# Sequence changes in a minibinder against a DUF4406 protein

The target was a DUF4406 domain-containing protein from *Enterocloster clostridioformis*. Its site comprised a helix, neighbouring strands and loops bearing hydrophobic side chains, and an acidic helix near the N-terminus.

Target sequence: MCGIPMVATETEAEAQVTQEARPPGNRSEESTSTGTAKKIFVCSPYRPMSETEESRKTELEANLHRARTACRILSTLGFMPLAPHLYFTTFLNDGDKKERADGIRFGMRWLEEADEVWVFGGTISEGMAAEIAKAKELGKTVRSL

Starting binder, 74 residues in a three-helix design: QERSEVEVDILIEILKILMKEMGLDEENFSKMSEEAKPQYKIFSAMIKVFLKNGGDLNDPRYKPFFEYMRKKIQ

Here is the predicted structure of the unmutated complex.
């Protein structure tokens, strides 16, 4: 990107961002996209790992909040989020062995339908590791920081 | 103060993933093409200013930029 000097202040950065944020001229890049929004499997923590019941409850709520936030931002950006741990757990009891197994199986089916898997959070749980491994087995792009 | 700390963290995470898809990855800065290095610096500055000004993806000043990024990876 030639010709753009290092900005010196917040005001100068704001002016430069406005100039750089202008879209390219009309149809300057070929627009061949007429397809459906890219489907992003949201791979993020769900099951708490904290030692006490109180801490696990707080951790679960935080995990759900982060996942919902990621989905909302992805939607605003024009992606289609797929978050099985936000959906199936609303009617399947994760504490029941059979219902948890069903939820995992259904979630893996959603992973098969996704275009990509995006990994959120720094700690990889056993469930997330299984999802990442499955995504790689299926040849799906896995993105993370 | 329109966004919680959690929301800002997730927004940053998503924006960094988008930049990495475009080849603008700080961890691999030295391996970036000579064309990509100045792009990384400008995009990073844009994101910093964007977040400082509230981080609203629909802000008319920034919305076309983030739509451009989205289109590049779709």
């Amino acid at each position: 990107m030639c010709g753009i000097p290092m900005v010196a202040t917040e005001t100068e950065a704001e002016a430069q961002v406005t100039q750089e944020a202008r879209p390219p001229g009309n149809r300057s890049e070929e627009s061949t996209s007429t397809g459906t929004a890219k489907k992003i499997f949201v791979c993020s923590p769900y099951r708490p790992m904290s030692e006490t019941e109180e801490s696990r409850k707080t951790e679960l709520e935080a995990n759900l909040h982060r996942a919902r936030t990621a989905c909302r931002i992805l939607s605003t950006l024009g992606f289609m989020p797929l978050a099985p741990h936000l959906y199936f757990t609303t009617f399947l009891n994760d504490g029941d062995k059979k219902e948890r197994a069903d939820g995992i199986r259904f979630g893996m089916r959603w992973l098969e339908e996704a275009d990509e898997v995006w990994v959120f959070g720094g700690t990889i749980s056993e469930g997330m590791a299984a999802e990442i491994a499955k995504a790689k087995e299926l040849g799906k792009t896995v993105r993370s920081l | 103060q329109e966004r919680s700390e959690v929301e800002v963290d997730i927004l940053i995470e998503i924006l960094k993933i988008l930049m990495k898809e475009m080849g603008l990855d700080e961890e691999n800065f030295s391996k970036m093409s000579e064309e990509a290095k100045p792009q990384y610096k400008i995009f990073s500055a844009m994101i910093k200013v964007f977040l400082k000004n509230g981080g609203d993806l629909n802000d008319p000043r920034y919305k076309p930029f983030f739509e451009y990024m989205r289109k590049k990876i779709q």

All structures and binding outcomes were computational predictions, and none was measured. Each round altered the template, meaning the best design so far, and changes always refer to binder residues.

## Round 1: Ile10Phe

With Ile10Phe in place, predicted binding fell. In helix 1, isoleucine had rested against target Thr69, Ala70 and Ile73, whereas phenylalanine met Arg66, Ala70 and Phe120. Binder Glu13 lost its hold on target Phe120 and Gly121, suggesting that the ring crowded its neighbours.

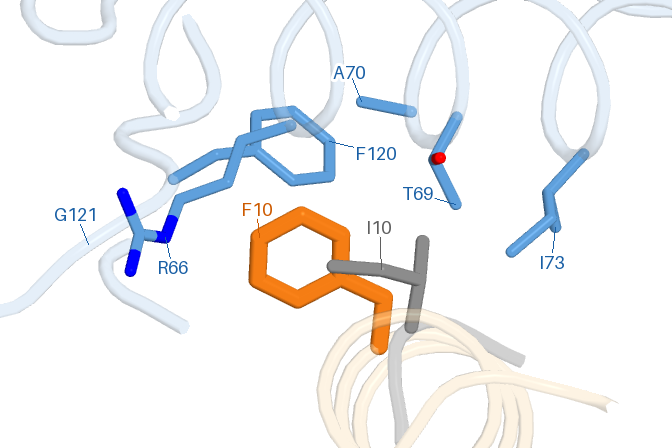
Ile10Phe, with the old side chain gray, the new one orange, and target residues including Arg66, Ala70 and Phe120 blue. Here and below, any dashes link polar atoms that lie close in one sampled model; the description keeps to bonds found in a majority of the models.

## Round 2: Val6Ile/Ile10Val/Met46Leu

Val6Ile/Ile10Val/Met46Leu appeared to leave predicted affinity far lower. Binder Val6 and Ile10 had lain along the target helix from His65 to Ile73, and binder Met46 against target Val17 and Glu20. The variant could not be placed reliably, so contacts offered no explanation.

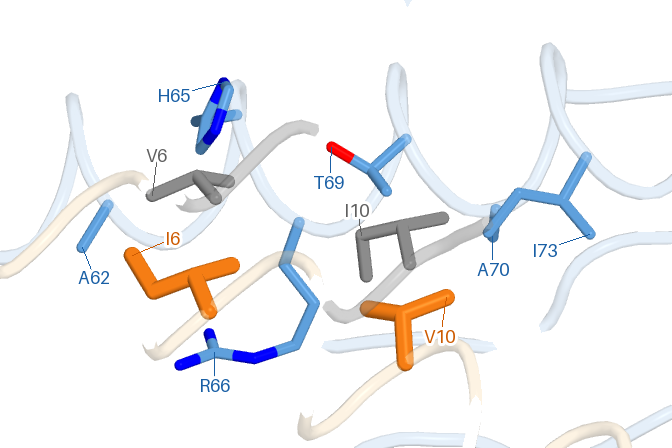
Ile10Val and Val6Ile with target His65, Arg66, Thr69 and Ala70.

## Round 3: Leu11Val

Relative to the template, Leu11Val was predicted to be detrimental to binding. Both side chains touched target Ile73, but binder Leu57 lost contact with target Leu77. In this template, the shorter side chain may have supported nearby packing less well.

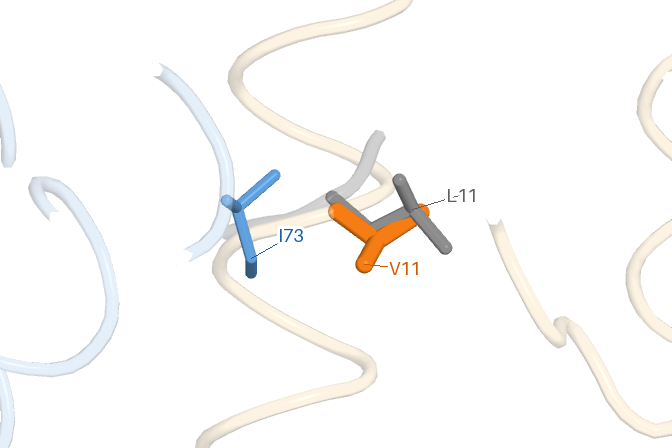
Leu11Val with target Ile73.

## Round 4: Glu13Gln/Pro38Arg/Ile73Val

Owing to Glu13Gln/Pro38Arg/Ile73Val, the modelled interaction was reinforced, and this became the template. Gln13 kept target Leu145 but gave up Phe120 and the Gly121 hydrogen bond. Arg38 settled against target Met1, which proline had only grazed. Val73 retained a backbone hydrogen bond to target Lys38 but left Phe79. These contacts, mostly losses, did not explain the gain.

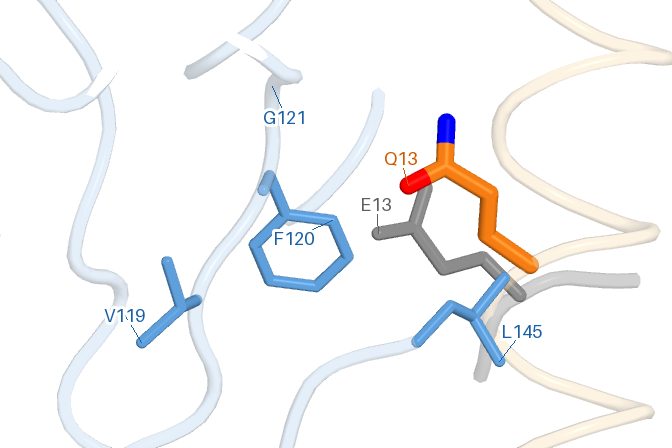
Glu13Gln with target Phe120, Gly121 and Leu145.

## Round 5: Glu7Gln/Phe66His/Gln74Leu

Introducing Glu7Gln/Phe66His/Gln74Leu greatly decreased predicted affinity, and no dependable binding arrangement emerged. Glu7 had formed a salt bridge with target Arg72, Phe66 had covered target Leu77, and Gln74 had grazed target Lys38. Placing polar histidine beside leucine was one plausible cost, although no change was isolated.

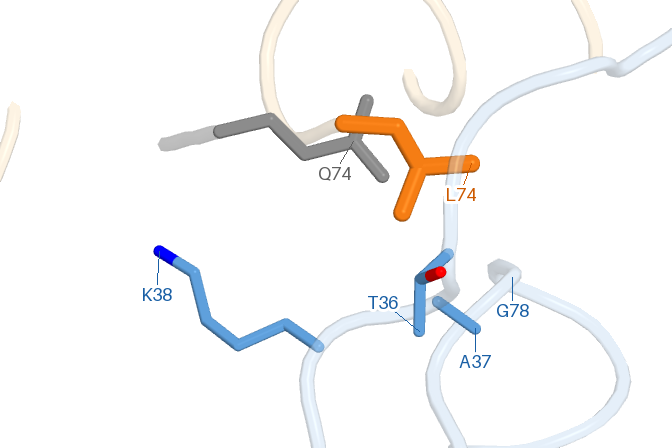
Gln74Leu with target Lys38 and Gly78.

## Round 6: Gln39Met

Essentially unaltered binding was computed for Gln39Met, which was not kept. This helix 2 glutamine had only brushed target Glu20 and Ala21, and methionine found no lasting partner. The binder shifted, exchanging its Ile17 contact with target Leu145 for a Met46 contact with target Val17.

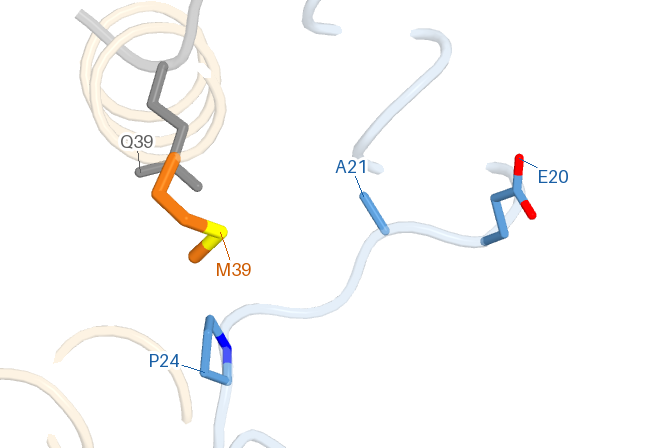
Gln39Met with target Glu20, Ala21 and Pro24.

## Round 7: Val6Thr/Leu18Arg/Glu21Val

With Val6Thr/Leu18Arg/Glu21Val in place, predicted binding fell sharply. Thr6 still touched target His65, and Val21 touched target Arg143 without the former salt bridge. Leu18 had nestled against target Phe79 and Trp118, which arginine scarcely reached. A charged group probably suited this hydrophobic patch poorly.

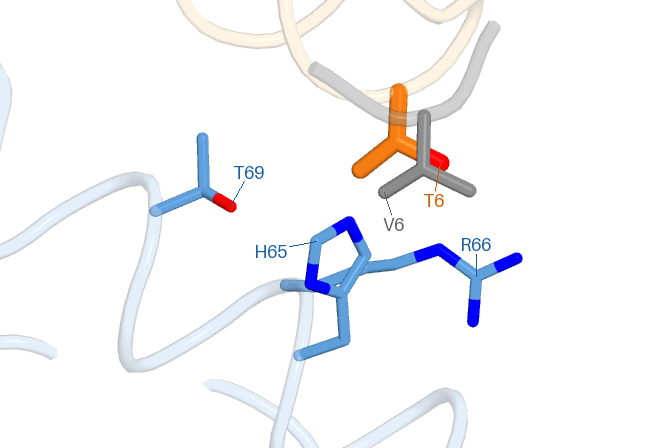
Val6Thr with target His65, Arg66 and Thr69.

## Round 8: Gln13Glu/Tyr68Phe/Val73Ser

Gln13Glu/Tyr68Phe/Val73Ser seemed to leave predicted affinity about where it was, and the template stood. Glu13 regained target Phe120, while Phe68 lost tyrosine's hydrogen bonds to the backbone of target Ala21 and Arg22, possibly offsetting effects. Ser73 preserved the bond to target Lys38, which used the binder's backbone.

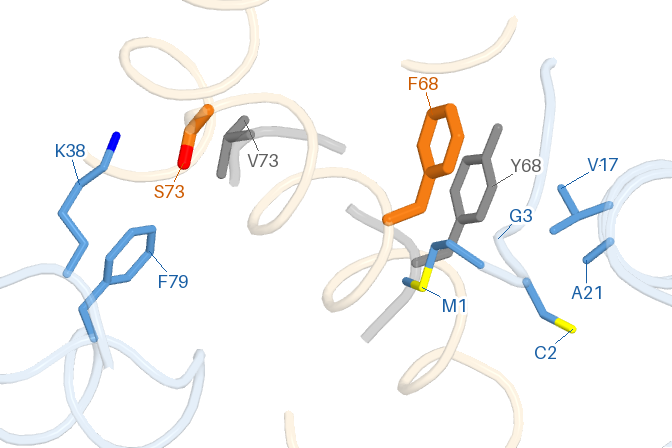
Tyr68Phe and Val73Ser with target Ala21, Lys38 and Phe79.

## Round 9: Glu7Thr/Leu11Val/Glu21Met

Glu7Thr/Leu11Val/Glu21Met was predicted to benefit binding and was carried forward. The salt bridges to target Arg72 and Arg143 disappeared, while Thr7 and Val11 stayed against target Thr69 and Ile73, respectively. Met21 touched target Arg143 and added Trp118, a suitable partner for a flexible nonpolar chain. Since Leu11Val alone had been unfavourable, its effect was perhaps outweighed or dependent on context.

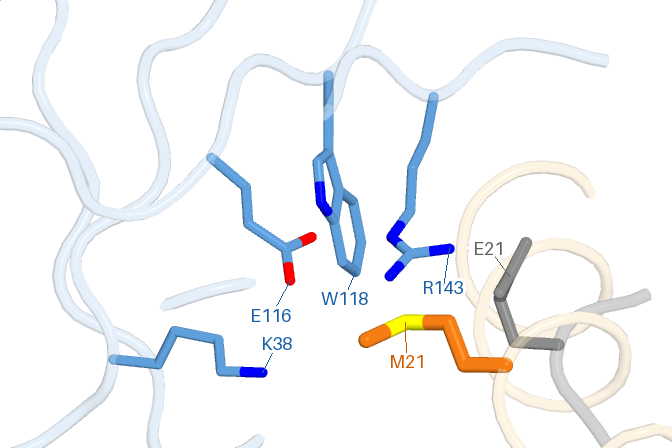
Glu21Met with target Glu116, Trp118 and Arg143.

## Round 10: Thr7Val/Arg61Met/Arg70Met

Thr7Val/Arg61Met/Arg70Met undermined the modelled interaction. Val7 kept target Thr69 but lacked threonine's hydroxyl, and position 61 remained without a partner. Met70 exchanged target Gly78 for Leu77 while retaining Phe79. The cost may have been indirect, as binder Ile10 lost target Phe120 and binder Val73 lost target Phe79.

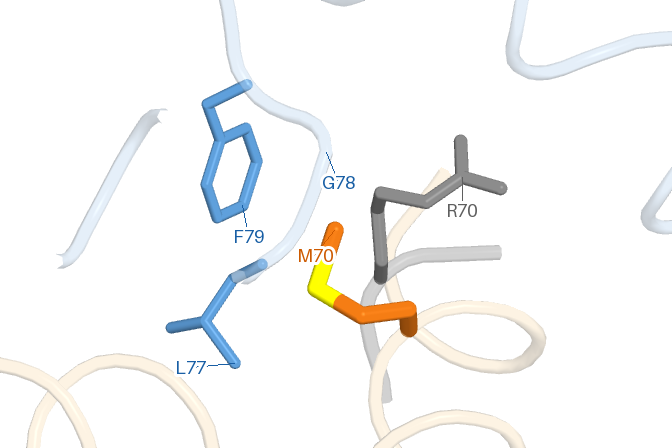
Arg70Met with target Leu77, Gly78 and Phe79.

## Round 11: Arg3Pro

Introducing Arg3Pro left predicted affinity about unchanged, and it was not adopted. Arginine had leaned on target His65, which proline hardly reached after the binder shifted. This contact at the start of helix 1 therefore seemed dispensable.

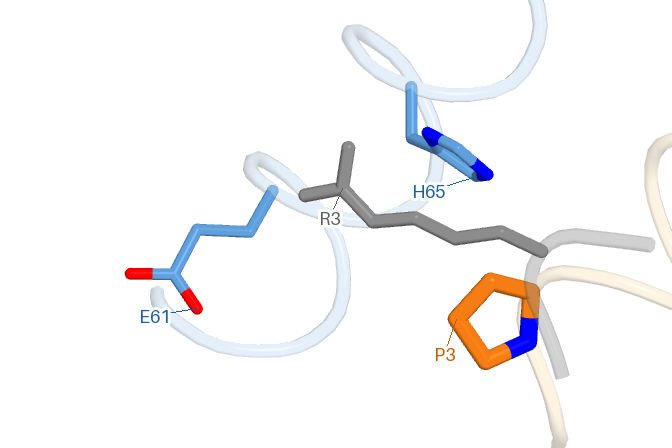
Arg3Pro with target Glu61 and His65.

## Round 12: Arg38Lys/Phe43Val/Tyr68His

Weaker binding was computed for Arg38Lys/Phe43Val/Tyr68His. None of these positions held a persistent target contact in the template or the variant, so direct contacts did not account for it. The binder moved, perhaps because smaller side chains altered its internal packing.

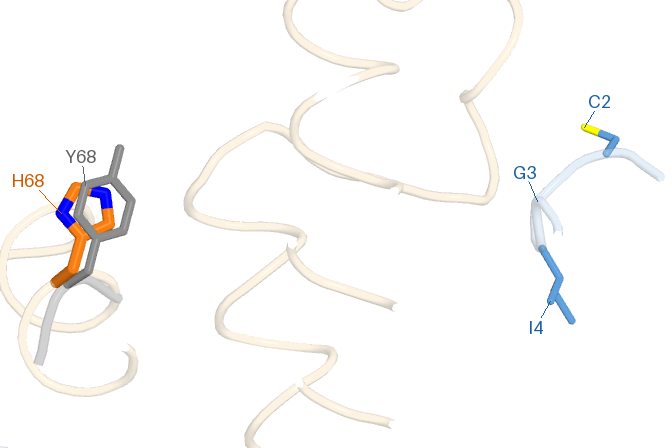
Tyr68His with target Cys2, Gly3 and Ile4.

## Round 13: Lys16Glu/Leu18Ala/Met21Leu

With Lys16Glu/Leu18Ala/Met21Leu in place, predicted binding fell. Glu16 largely withdrew from target Leu145, Ala18 no longer reached target Phe79 or Trp118, and Leu21 kept target Trp118 but lost Arg143. The shorter side chains probably covered this surface less fully.

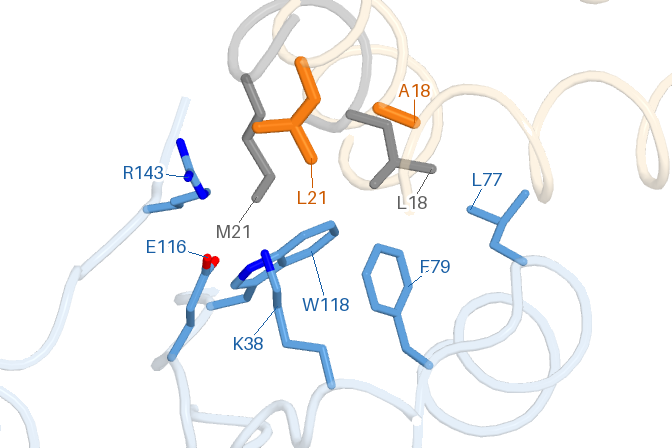
Met21Leu and Leu18Ala with target Leu77, Phe79, Trp118 and Arg143.

## Round 14: Ile42Leu/Phe43Ile/Arg61Phe

Ile42Leu/Phe43Ile/Arg61Phe appeared to leave predicted affinity much lower. None of the original residues had engaged the target steadily. Afterwards, Leu42 grazed target Val17 and Glu20, Phe61 met target Glu14, and binder Thr7 lost target Thr69. As in round 12, Phe43 had been replaced, hinting at a structural role.

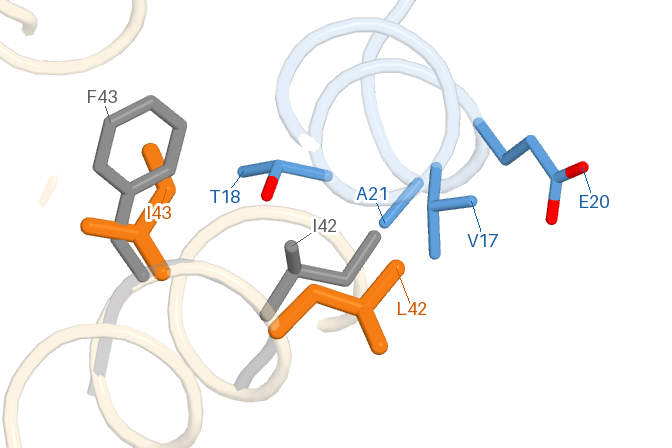
Ile42Leu and Phe43Ile with target Val17 and Glu20, the old binder superimposed on the new placement.

## Round 15: Ala36Lys

Relative to the template, Ala36Lys was predicted to be beneficial, and it was retained. Neither residue at this helix 2 position touched the target consistently, but the binder shifted and its Lys52 met target Glu10. The added positive charge may have complemented the target's acidic helix from a distance.

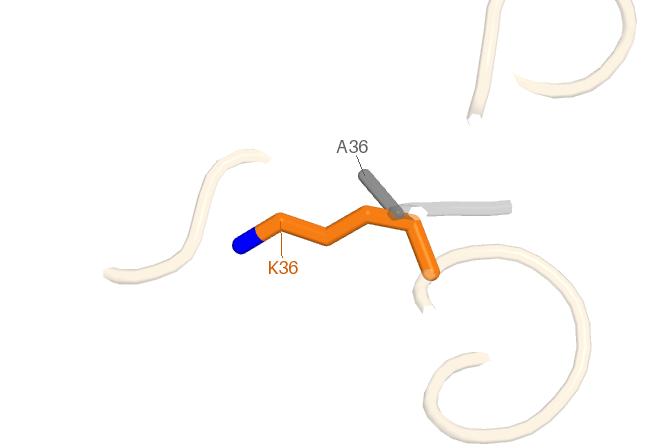
Ala36Lys, with no target residue near enough to be drawn.

## Round 16: Val6Ile/Asp9Glu/Gly55Ala

Owing to Val6Ile/Asp9Glu/Gly55Ala, the modelled interaction was reinforced, giving a new template. The larger Ile6 added target Ala62 to His65 and Arg66, and the longer Glu9 just reached that oppositely charged arginine. Ala55 had no steady partner, but nearby binder Leu57 gained a backbone hydrogen bond to target Arg72. Any of these could have contributed.

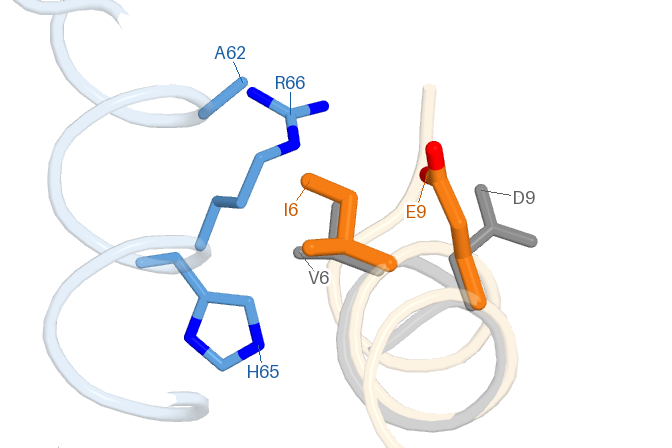
Val6Ile and Asp9Glu with target Ala62, His65 and Arg66.

## Round 17: Ile10Val/Glu34Pro/Ala45Glu

Introducing Ile10Val/Glu34Pro/Ala45Glu left predicted affinity roughly unchanged, and the template stood. Val10 preserved isoleucine's contacts with target Arg66, Thr69, Ala70 and Phe120, suggesting that a smaller branched residue sufficed here. Position 34 remained without a partner, and Glu45 lost target Ala13.

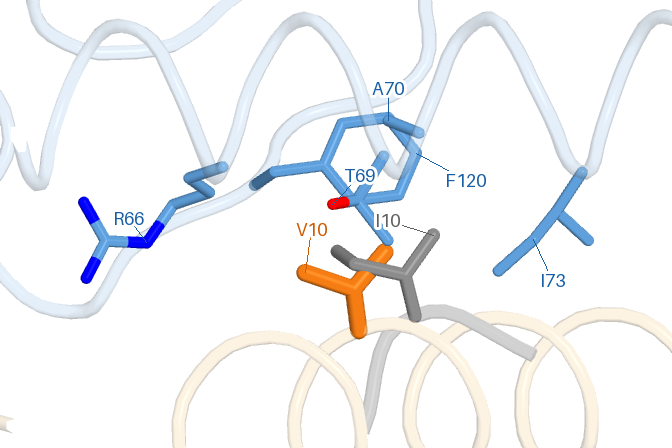
Ile10Val with target Arg66, Thr69, Ala70 and Phe120.

## Round 18: Val11Tyr/Gln13Met/Lys72Met

Weaker binding was computed for Val11Tyr/Gln13Met/Lys72Met. Tyr11 still touched target Ile73, and Met13 added target Phe120 to Leu145. However, Met72 could not keep lysine's salt bridge to target Glu20, and binder Leu57 lost its bond to target Arg72. These polar losses may have outweighed the extra packing.

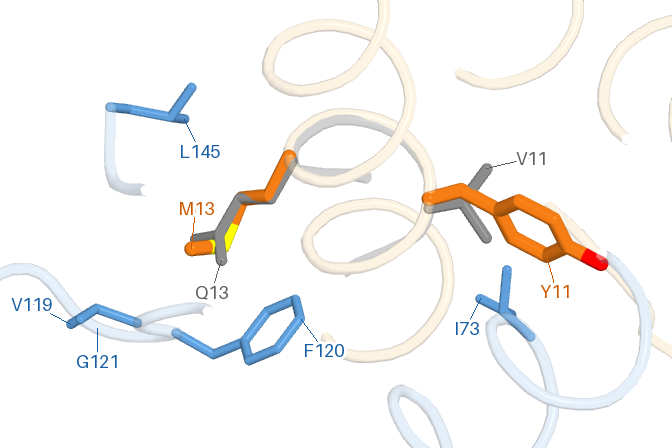
Gln13Met and Val11Tyr with target Ile73, Phe120 and Leu145.

## Round 19: Gln13Asn/Leu18Ile/Tyr62Phe

With Gln13Asn/Leu18Ile/Tyr62Phe in place, predicted binding fell steeply. Asn13 kept target Leu145, Ile18 engaged target Trp118 more fully than leucine had, and position 62 remained unengaged. The binder shifted and lost hydrogen bonds to target Arg66 and Arg72, possibly a greater influence than the local packing.

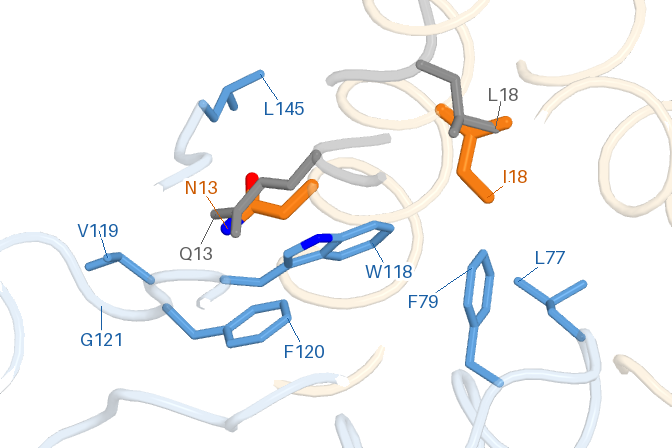
Gln13Asn and Leu18Ile with target Leu77, Trp118 and Leu145.

## Final design and target preferences

The best design came from round 16. It combined the changes of rounds 4, 9, 15 and 16, had a confidently modelled interface, and was predicted to bind far better than the start.

Final sequence: QERSEITVEIVIQILKILMKMMGLDEENFSKMSEEKKRQYKIFSAMIKVFLKNGADLNDPRYKPFFEYMRKKVQ

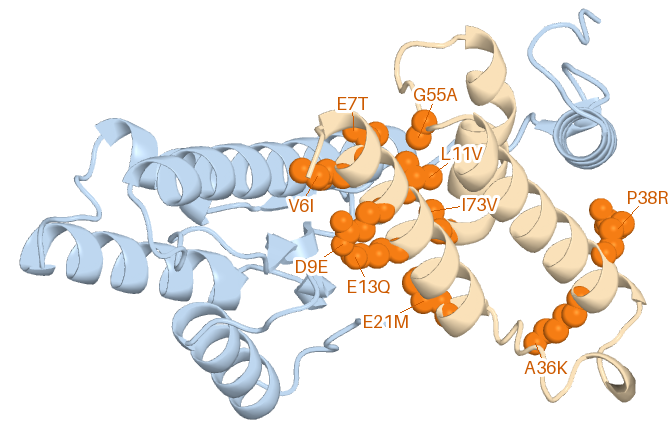
The final complex, with the target pale blue, the binder pale orange, and side chains differing from the start as orange spheres.

The predictions favoured a largely nonpolar face on binder helix 1. Branched aliphatic Ile6, Ile10 and Val11, together with the small Thr7, followed the target helix from Ala62 to Ile73. Binder Ile14, Ile17 and the flexible Met21 gathered around target Trp118, while the long polar Gln13 and Lys16 flanked target Leu145.

The other helices extended the interface, with hydrophobic binder Met46, Phe65 and Tyr68 on target Val17, and positive binder Arg38 and Lys72 paired with target Glu20. The binder loop at Leu57 and Asn58 supplied hydrogen bonds to target Arg72. Salt bridges from binder positions 7 and 21 were not required.

The predictions disfavoured phenylalanine at binder position 10. They also argued for keeping binder Leu18 and Phe43, since every replacement accompanied weaker computed binding, although always alongside other changes.